The target is an HTH TetR-type domain-containing protein from Planctomycetia.

Target sequence: MASPAKPEDNEAAAQIARAAARLFARRGFEATSTREIVEEAKVAKPTLYYHFGSKEGLAKSLLVDPLAKLVGRLGEIVAEGAAPALTLERILEAHFDYCREDPDRSRFFFGAAFGPPEGPSGTLMSCSKEELQNPTDVALRGCVEAGMVAPGDLDAFATMFRGMLLISVIDFLYHDKPLGEDRAGVLVAALLRAFEGRADDAGRDDRP

Starting minibinder sequence: MTLKEELQEIIRTSKTFEEFLDRGWDLLDEDNDRRYPEGSNSDEEREDRMEAERLFGAAVGEYKELTR

Predicted structure:
Amino acid sequence: MASPAKPEDNEAAAQIARAAARLFARRGFEATSTREIVEEAKVAKPTLYYHFGSKEGLAKSLLVDPLAKLVGRLGEIVAEGAAPALTLERILEAHFDYCREDPDRSRFFFGAAFGPPEGPSGTLMSCSKEELQNPTDVALRGCVEAGMVAPGDLDAFATMFRGMLLISVIDFLYHDKPLGEDRAGVLVAALLRAFEGRADDAGRDDRP
Amino acid sequence: MTLKEELQEIIRTSKTFEEFLDRGWDLLDEDNDRRYPEGSNSDEEREDRMEAERLFGAAVGEYKELTR
């Protein structure tokens, strides 16, 4: 690199990113102006465009780039070839780590993912959602291949895995419930018990 | 001259990216003041400001492409 980034350049970009995540999460992408973001970040007016090019570029930096890192991490987890239960646990924990790292970014993500698909943020999230699902689908199928889940149960198993992921992060982001360090392991163990030996499901009625 | 035409002019005449950004940002304020000289808190003014910002973002991308 011809010269290192100045400390104030890194700080200004970080301030803009934090302000944008907060405003996008609260008001939505379309309703938030770049003027509001720079005012919230307390930076010079053109700094946003210098670092991010546009509001869309800023949203890409907040959603797409960090999600690409998460997708890469999920792919690594699957490629390591650990036991299927541990693989699912690590996938779930990677999602929880993503949410703990930057809750406002995660709130923006869910607003874009589950809100109306109009505008650039909806388009960005549609592509990211597909990439995010592929490694998890591989891991879920791995549980079937290992004989832990019956082939006919894959759809229900996948739905329940994604459902407990979603509810866990919603509780964290919107209901002030922490994501404890062992939460992923507890949830995966419970899920696998629910699908293990379906002929013995009589015990499920006694579970929380 | 339209905002888009004014942005094209500053793309052609700015010597540095920083100069382009400063001029473009000032232009957005000037454009808004021309359309709303008394100031307004209307949804229409807000929508026009948002569209101007969108045009500026596109101009930023164009400037970078032309000066690569």

All structures and binding effects described here are computational predictions, not experimental measurements.

The verdict on F17N, made in the starting design, is greatly reduced predicted binding. The binder's Phe17, in helix 2, packs against the target's Tyr50, whereas the Asn17 design has no reliable docking arrangement. A small polar amide is probably a poor substitute for a ring that covers an aromatic surface. The starting design remains the template, the best so far and the basis for further mutations.

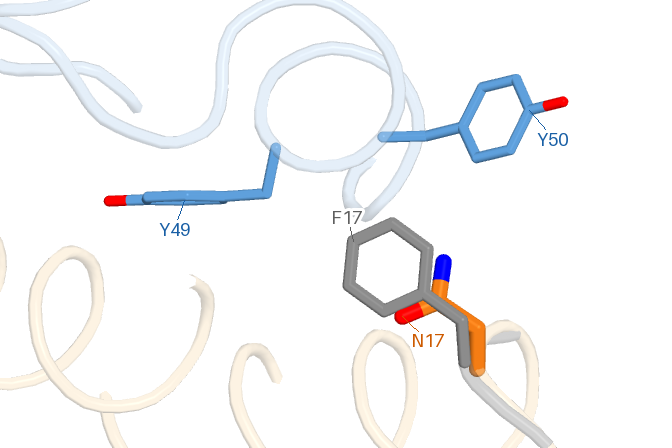
F17N beside the target's Tyr49 and Tyr50, with the old side chain in gray, the new one in orange and target residues in blue. Here and below, any dashes link polar atoms that lie close in one sampled model; the text follows the consensus of the predictions, so the two can differ.

In the event of R46H with E53L, both in helix 3, predicted affinity falls steeply. In the template, Arg46 hydrogen bonds to the backbone of the target's Ala31 and forms a salt bridge with its Glu36. The binder's Glu53 rests on the target's Ser33 and Thr34, hydrogen bonding to Thr34 itself and to the backbone of Thr34 and Arg35. Leucine cannot make such bonds and histidine is mostly uncharged, so either mutation could explain why no convincing complex forms.

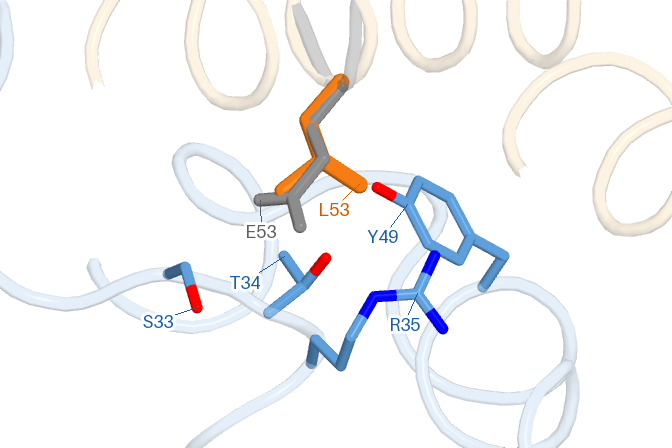
E53L laid onto the template's pose, near the target's Ser33, Thr34, Arg35 and Tyr49.

Under the E53N and K64P variant, interaction with the target is expected to be strongly disfavoured. Asparagine is shorter than Glu53 and may not reach its partners. The binder's Lys64 only grazes the target's Gly53, but proline could distort helix 3. The model cannot place this design dependably, and the template stands.

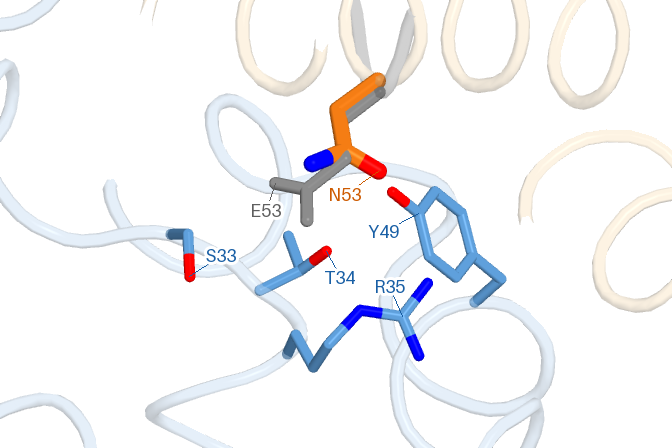
E53N superimposed on the template's pose, with the target's Ser33, Thr34, Arg35 and Tyr49.

The verdict on R46K is improved predicted binding. Lysine preserves arginine's hydrogen bond to the target's Ala31 backbone and its salt bridge with Glu36, although it lies near the similarly charged Arg27. Elsewhere, the binder's Arg49 now packs against the target's Arg35, while the binder's Asp29 loses its salt bridge to that residue. These mixed changes do not clearly explain the gain. This design becomes the template.

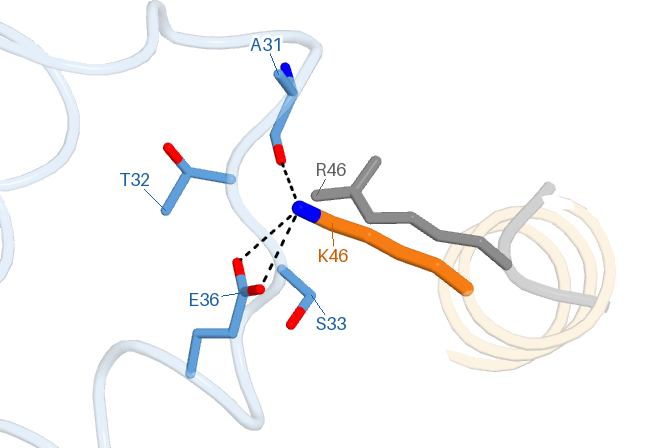
R46K with the target's Ala31, Thr32, Ser33 and Glu36.

In the event of W25Y with N32D, both in helix 2, affinity will probably drop sharply. The template's Trp25 lies against the target's Arg35, Val38, Lys45 and Tyr49, while its Asn32 just brushes Arg35. Tyrosine changes the ring's shape and polarity, and aspartate adds a charge. No trustworthy pose remains to show which matters, and neither is kept.

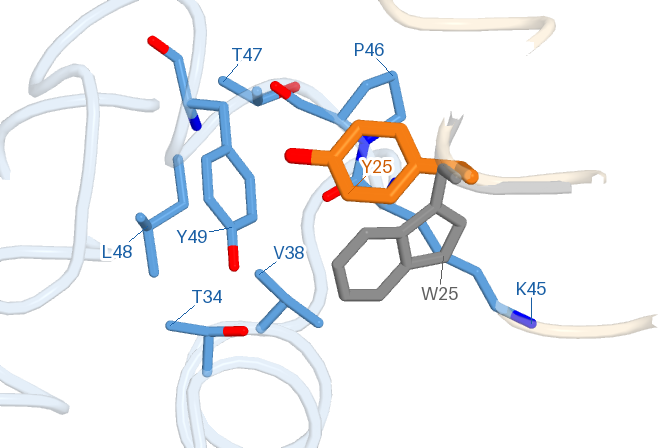
W25Y laid onto the template's pose, among the target's Thr34, Val38, Lys45, Pro46, Thr47, Leu48 and Tyr49.

Under the W25S and M50I variant, interaction with the target is predicted to be favoured. Ser25 gives up the broad tryptophan contact and sits against the target's Pro46. In helix 3, Met50 packs on the target's Ser33, whereas Ile50 covers Ala31 as well. The branched side chain may fit this patch more snugly, though the gain belongs to the pair. Both mutations enter the template, so a large ring at position 25 is evidently dispensable here.

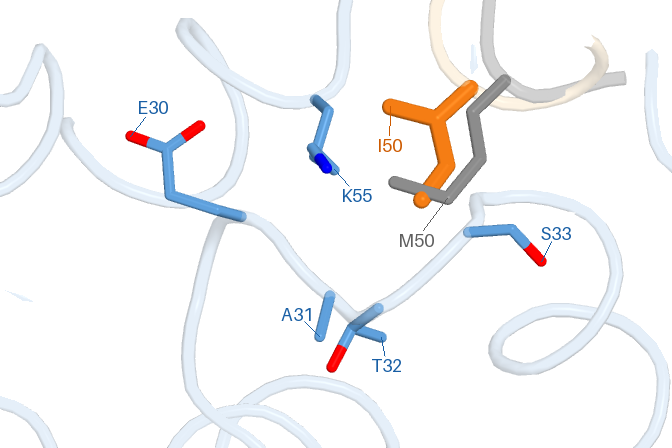
M50I near the target's Glu30, Ala31, Thr32, Ser33 and Lys55.

The verdict on I50Y with G57S is much weaker predicted binding. Tyrosine puts a bulky ring where Ile50 meets the target's Ala31 and Ser33. Serine adds a side chain where Gly57, also in helix 3, skims the target's Tyr49, Gly53 and Ser54. Crowding at either site could explain the lack of a settled pose, and the template is unchanged.

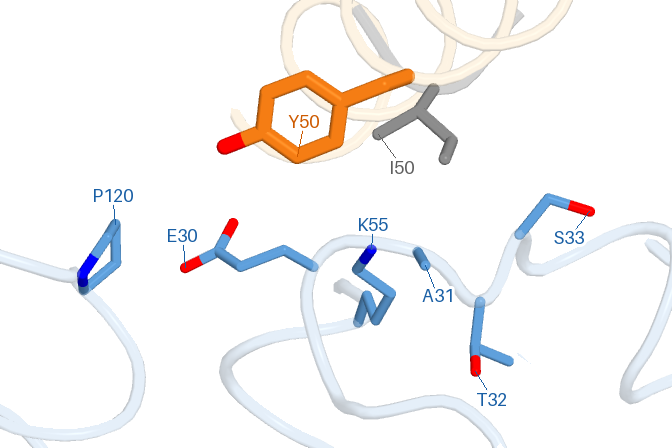
I50Y overlaid on the template's pose, with the target's Glu30, Ala31, Thr32, Ser33, Lys55 and Pro120.

In the event of S25M with E53N, a large loss of affinity is expected. Methionine needs more room than Ser25 beside the target's Pro46, and asparagine again shortens the side chain that bonds to Thr34 and Arg35. The docking becomes uncertain, as in the earlier Asn53 design, so this says little about methionine itself.

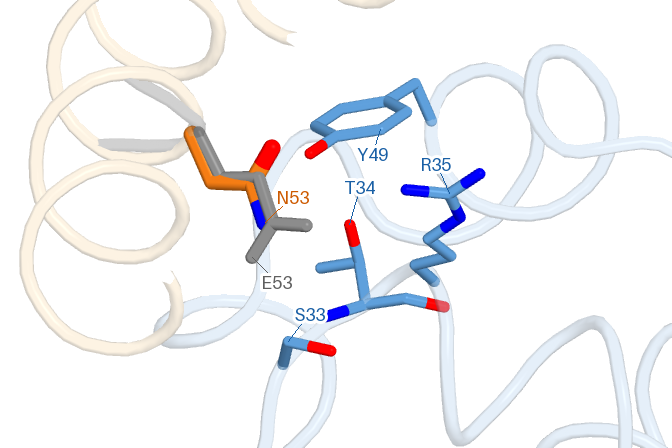
E53N placed on the template's pose, beside the target's Ser33, Thr34, Arg35 and Tyr49.

Under the L21I and E53V variant, modelled interaction is heavily disfavoured, with no credible complex. The template's Leu21, in helix 2, packs against the target's Tyr49 and Tyr50. Isoleucine keeps the hydrophobic character but moves the branch toward the backbone. Valine removes all of Glu53's side-chain hydrogen bonding, chemically the more drastic change, although the effects cannot be separated.

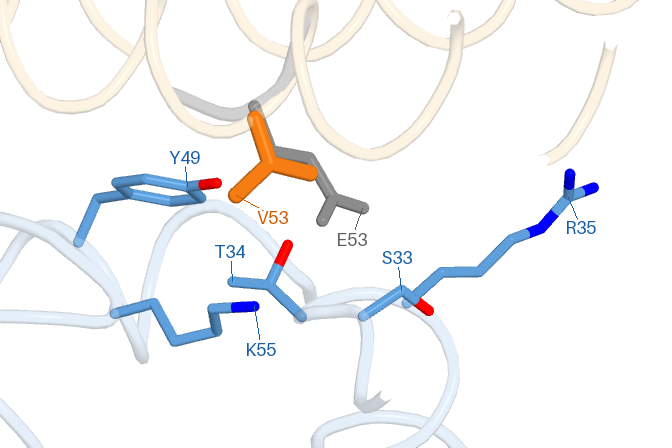
E53V laid onto the template's pose, near the target's Ser33, Thr34, Arg35, Tyr49 and Lys55.

The verdict on S25Y with E53D is a steep decline in predicted binding. Aspartate retains Glu53's charge but is one carbon shorter, which may leave it too far from the target's Thr34 and Arg35 backbone. Tyrosine also replaces the small serine beside the target's Pro46, so reach is only one possible reason for the unresolved pose.

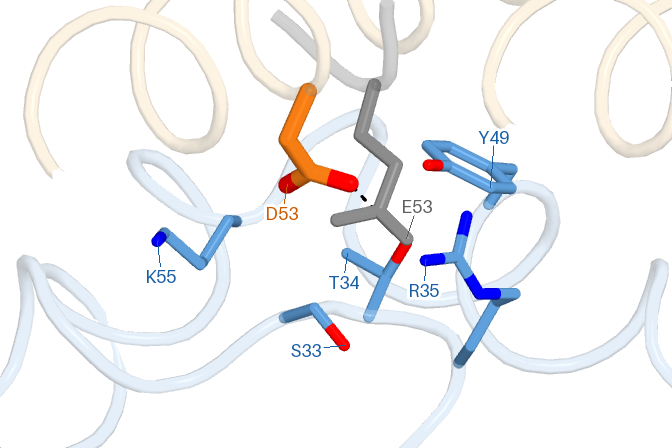
E53D with the target's Ser33, Thr34, Arg35, Tyr49 and Lys55.

In the event of S25V with D29K, affinity will probably decrease greatly. In the current template, Asp29 of helix 2 forms a salt bridge with the target's Lys45, and lysine would turn that attraction into repulsion. Valine meanwhile puts a branched, nonpolar group by the target's Pro46. Either may contribute to the absence of a well-defined complex, and both are discarded.

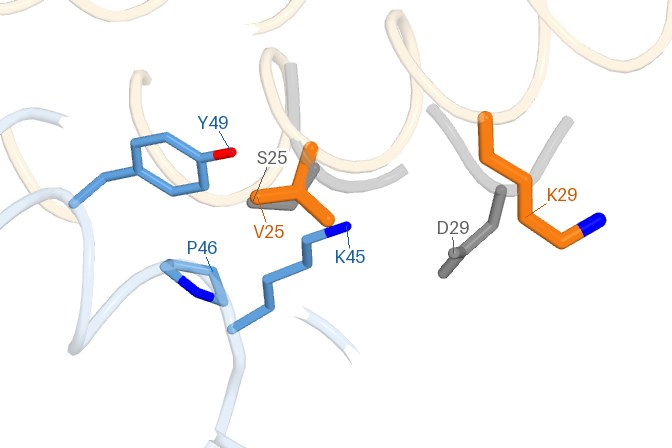
S25V and D29K near the target's Lys45, Pro46 and Tyr49.

Under the D22Q and R49T variant, interaction with the target is computed to be favoured. Position 22, in helix 2, only brushes the target's Pro46 with either side chain. In helix 3, Arg49 presses a positive charge against the target's Arg35, whereas Thr49 keeps the packing and adds a hydrogen bond. The binder's Glu45 also gains a salt bridge with Arg35. Relief of repulsion is a plausible explanation, though neither mutation is tested alone. Both join the template.

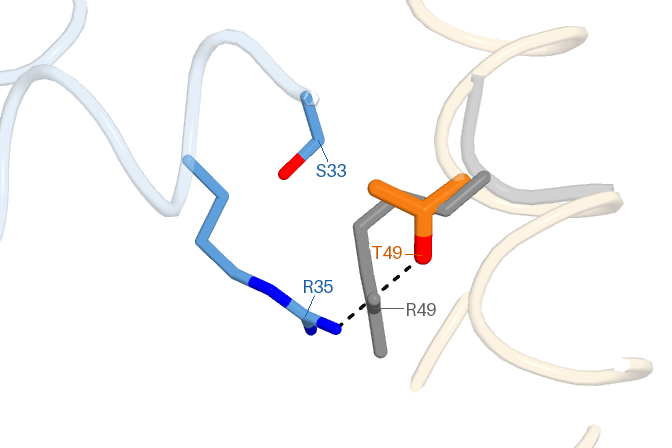
R49T beside the target's Ser33 and Arg35.

The verdict on E18I with E53S is severely reduced predicted binding. Glu18, in helix 2, has only a glancing contact with the target's Tyr50 to lose. Ser53 can hydrogen bond, but is probably too short to stand in for glutamate at the target's Thr34 and Arg35. That makes it the likelier reason this design finds no dependable pose.

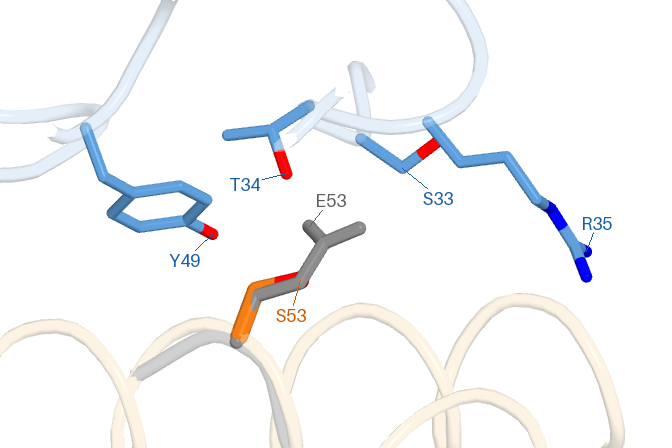
E53S superimposed on the template's pose, with the target's Ser33, Thr34, Arg35 and Tyr49.

In the event of L21M alone, predicted affinity drops a long way. Leu21 packs against the target's Tyr49 and Tyr50, but with methionine the binder cannot be placed with any assurance. Both residues are hydrophobic, which suggests that shape matters: a longer, flexible, unbranched chain may sit poorly against these rings. The template keeps leucine.

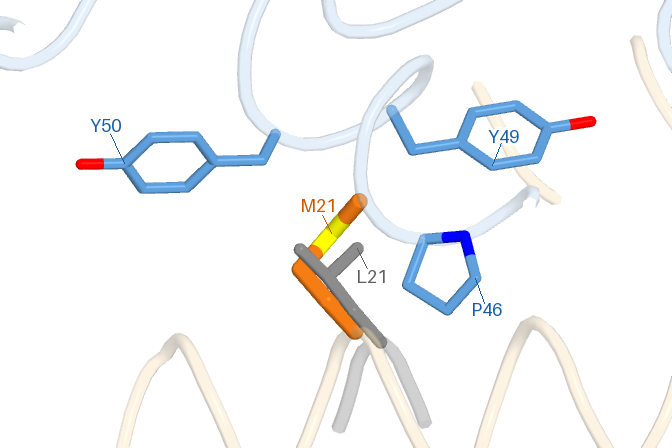
L21M near the target's Pro46, Tyr49 and Tyr50.

Under the L28M and E53N variant, interaction is again expected to be strongly disfavoured. Leu28, in helix 2, makes only slight contact with the target's Lys45, while Glu53 is closely engaged with Thr34 and Arg35. Asn53 has now lacked a reliable pose alongside several different mutations, which points to it as the common cause.

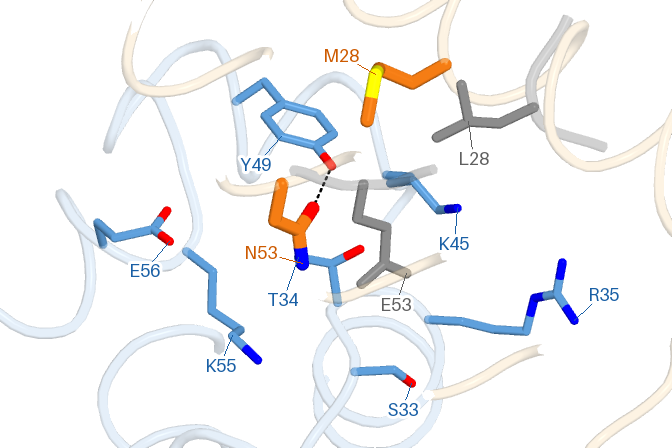
E53N and L28M with the target's Ser33, Thr34, Arg35, Lys45, Tyr49, Lys55 and Glu56.

The verdict on D29N with F56Y is essentially unchanged predicted binding. Asn29 loses the salt bridge to the target's Lys45 and has no lasting contact. In helix 3, Tyr56 keeps phenylalanine's packing on the target's Tyr49 and also reaches Lys45, which now forms a salt bridge with the binder's Glu53. The gains may offset the loss, and the template stays as it is.

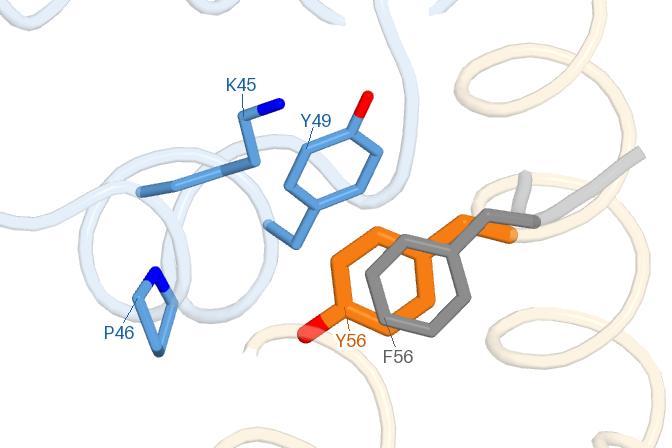
F56Y beside the target's Lys45, Pro46 and Tyr49.

In the event of E53Q alone, affinity will probably fall dramatically. Glutamine matches glutamate's length, yet yields no convincing complex. Glu53 meets the backbone of the target's Thr34 and Arg35 at the start of a helix, where exposed NH groups suit a negative hydrogen-bond acceptor. A neutral amide seems inadequate there. Together with the Asp53 design, this suggests that both charge and reach matter.

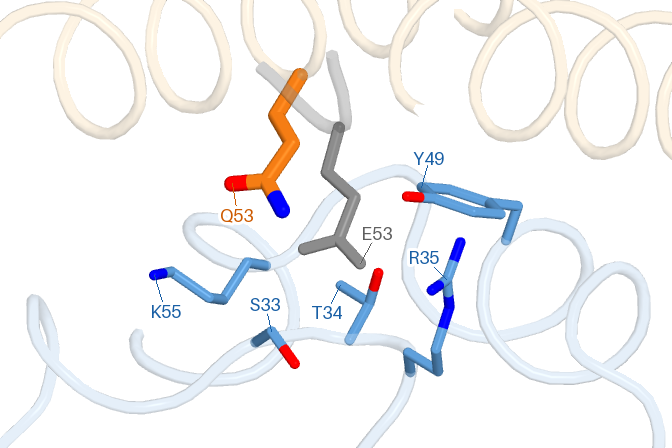
E53Q with the target's Ser33, Thr34, Arg35, Tyr49 and Lys55.

Under the L21V and K46H variant, modelled interaction is largely unaffected. Val21 keeps the packing on the target's Tyr49 and Tyr50 and adds Pro46. His46 retains the hydrogen bond to the target's Ala31 backbone, shedding both the Glu36 salt bridge and the like-charge contact with Arg27. The binder's Ile50 loses contact with Ala31, and its Val60 with Tyr49. Neither mutation is adopted, but their tolerance suggests that the earlier losses with R46H and L21I owe more to the accompanying replacement of Glu53.

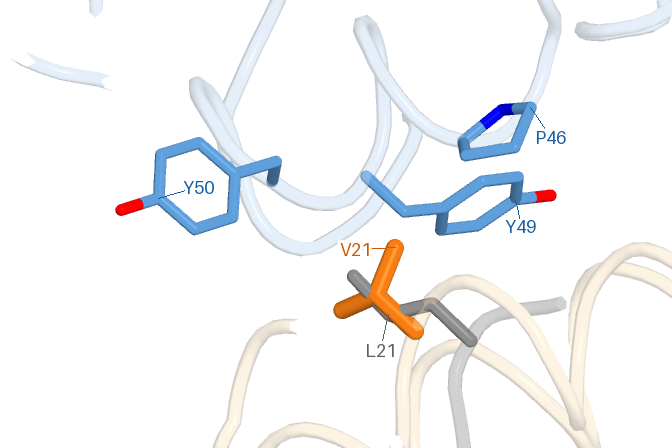
L21V near the target's Pro46, Tyr49 and Tyr50.

The best design overall is the template carrying D22Q, W25S, R46K, R49T and M50I. It has a confidently modelled interface and is predicted to bind far better than the starting design.

Final sequence: MTLKEELQEIIRTSKTFEEFLQRGSDLLDEDNDRRYPEGSNSDEEKEDTIEAERLFGAAVGEYKELTR

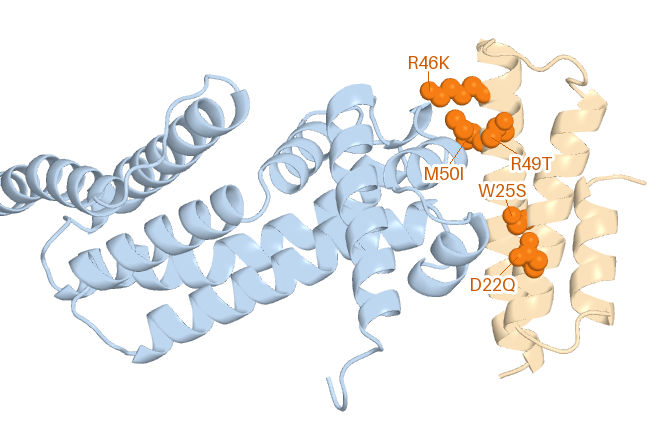
The whole final complex, with the target in pale blue, the binder in pale orange and side chains that differ from the start as orange spheres.

Against this target, the predictions favour above all a glutamate at binder position 53, bonded to the target's Thr34 and Arg35. Every design that replaces it fares far worse, even with glutamine as the only change. They also favour nonpolar cover for the target's Tyr49 and Tyr50, supplied by the binder's Phe17, Leu21, Phe56 and Val60. Asparagine at 17 and methionine at 21 are to be avoided, while valine at 21 and tyrosine at 56 are tolerated in the pairs tested.

Around this core, the predictions favour lysine over arginine at binder position 46, facing the target's Ala31 and Glu36. With less certainty, since the evidence comes from paired mutations, they favour a small serine at 25, a compact isoleucine at 50 and a neutral threonine at 49, with the binder's Glu45 pairing with the target's Arg35. Position 29 can be acidic or neutral. Positive charge facing the target's Arg35 or Lys45, added bulk at binder positions 50 and 57, and proline in helix 3 all call for caution.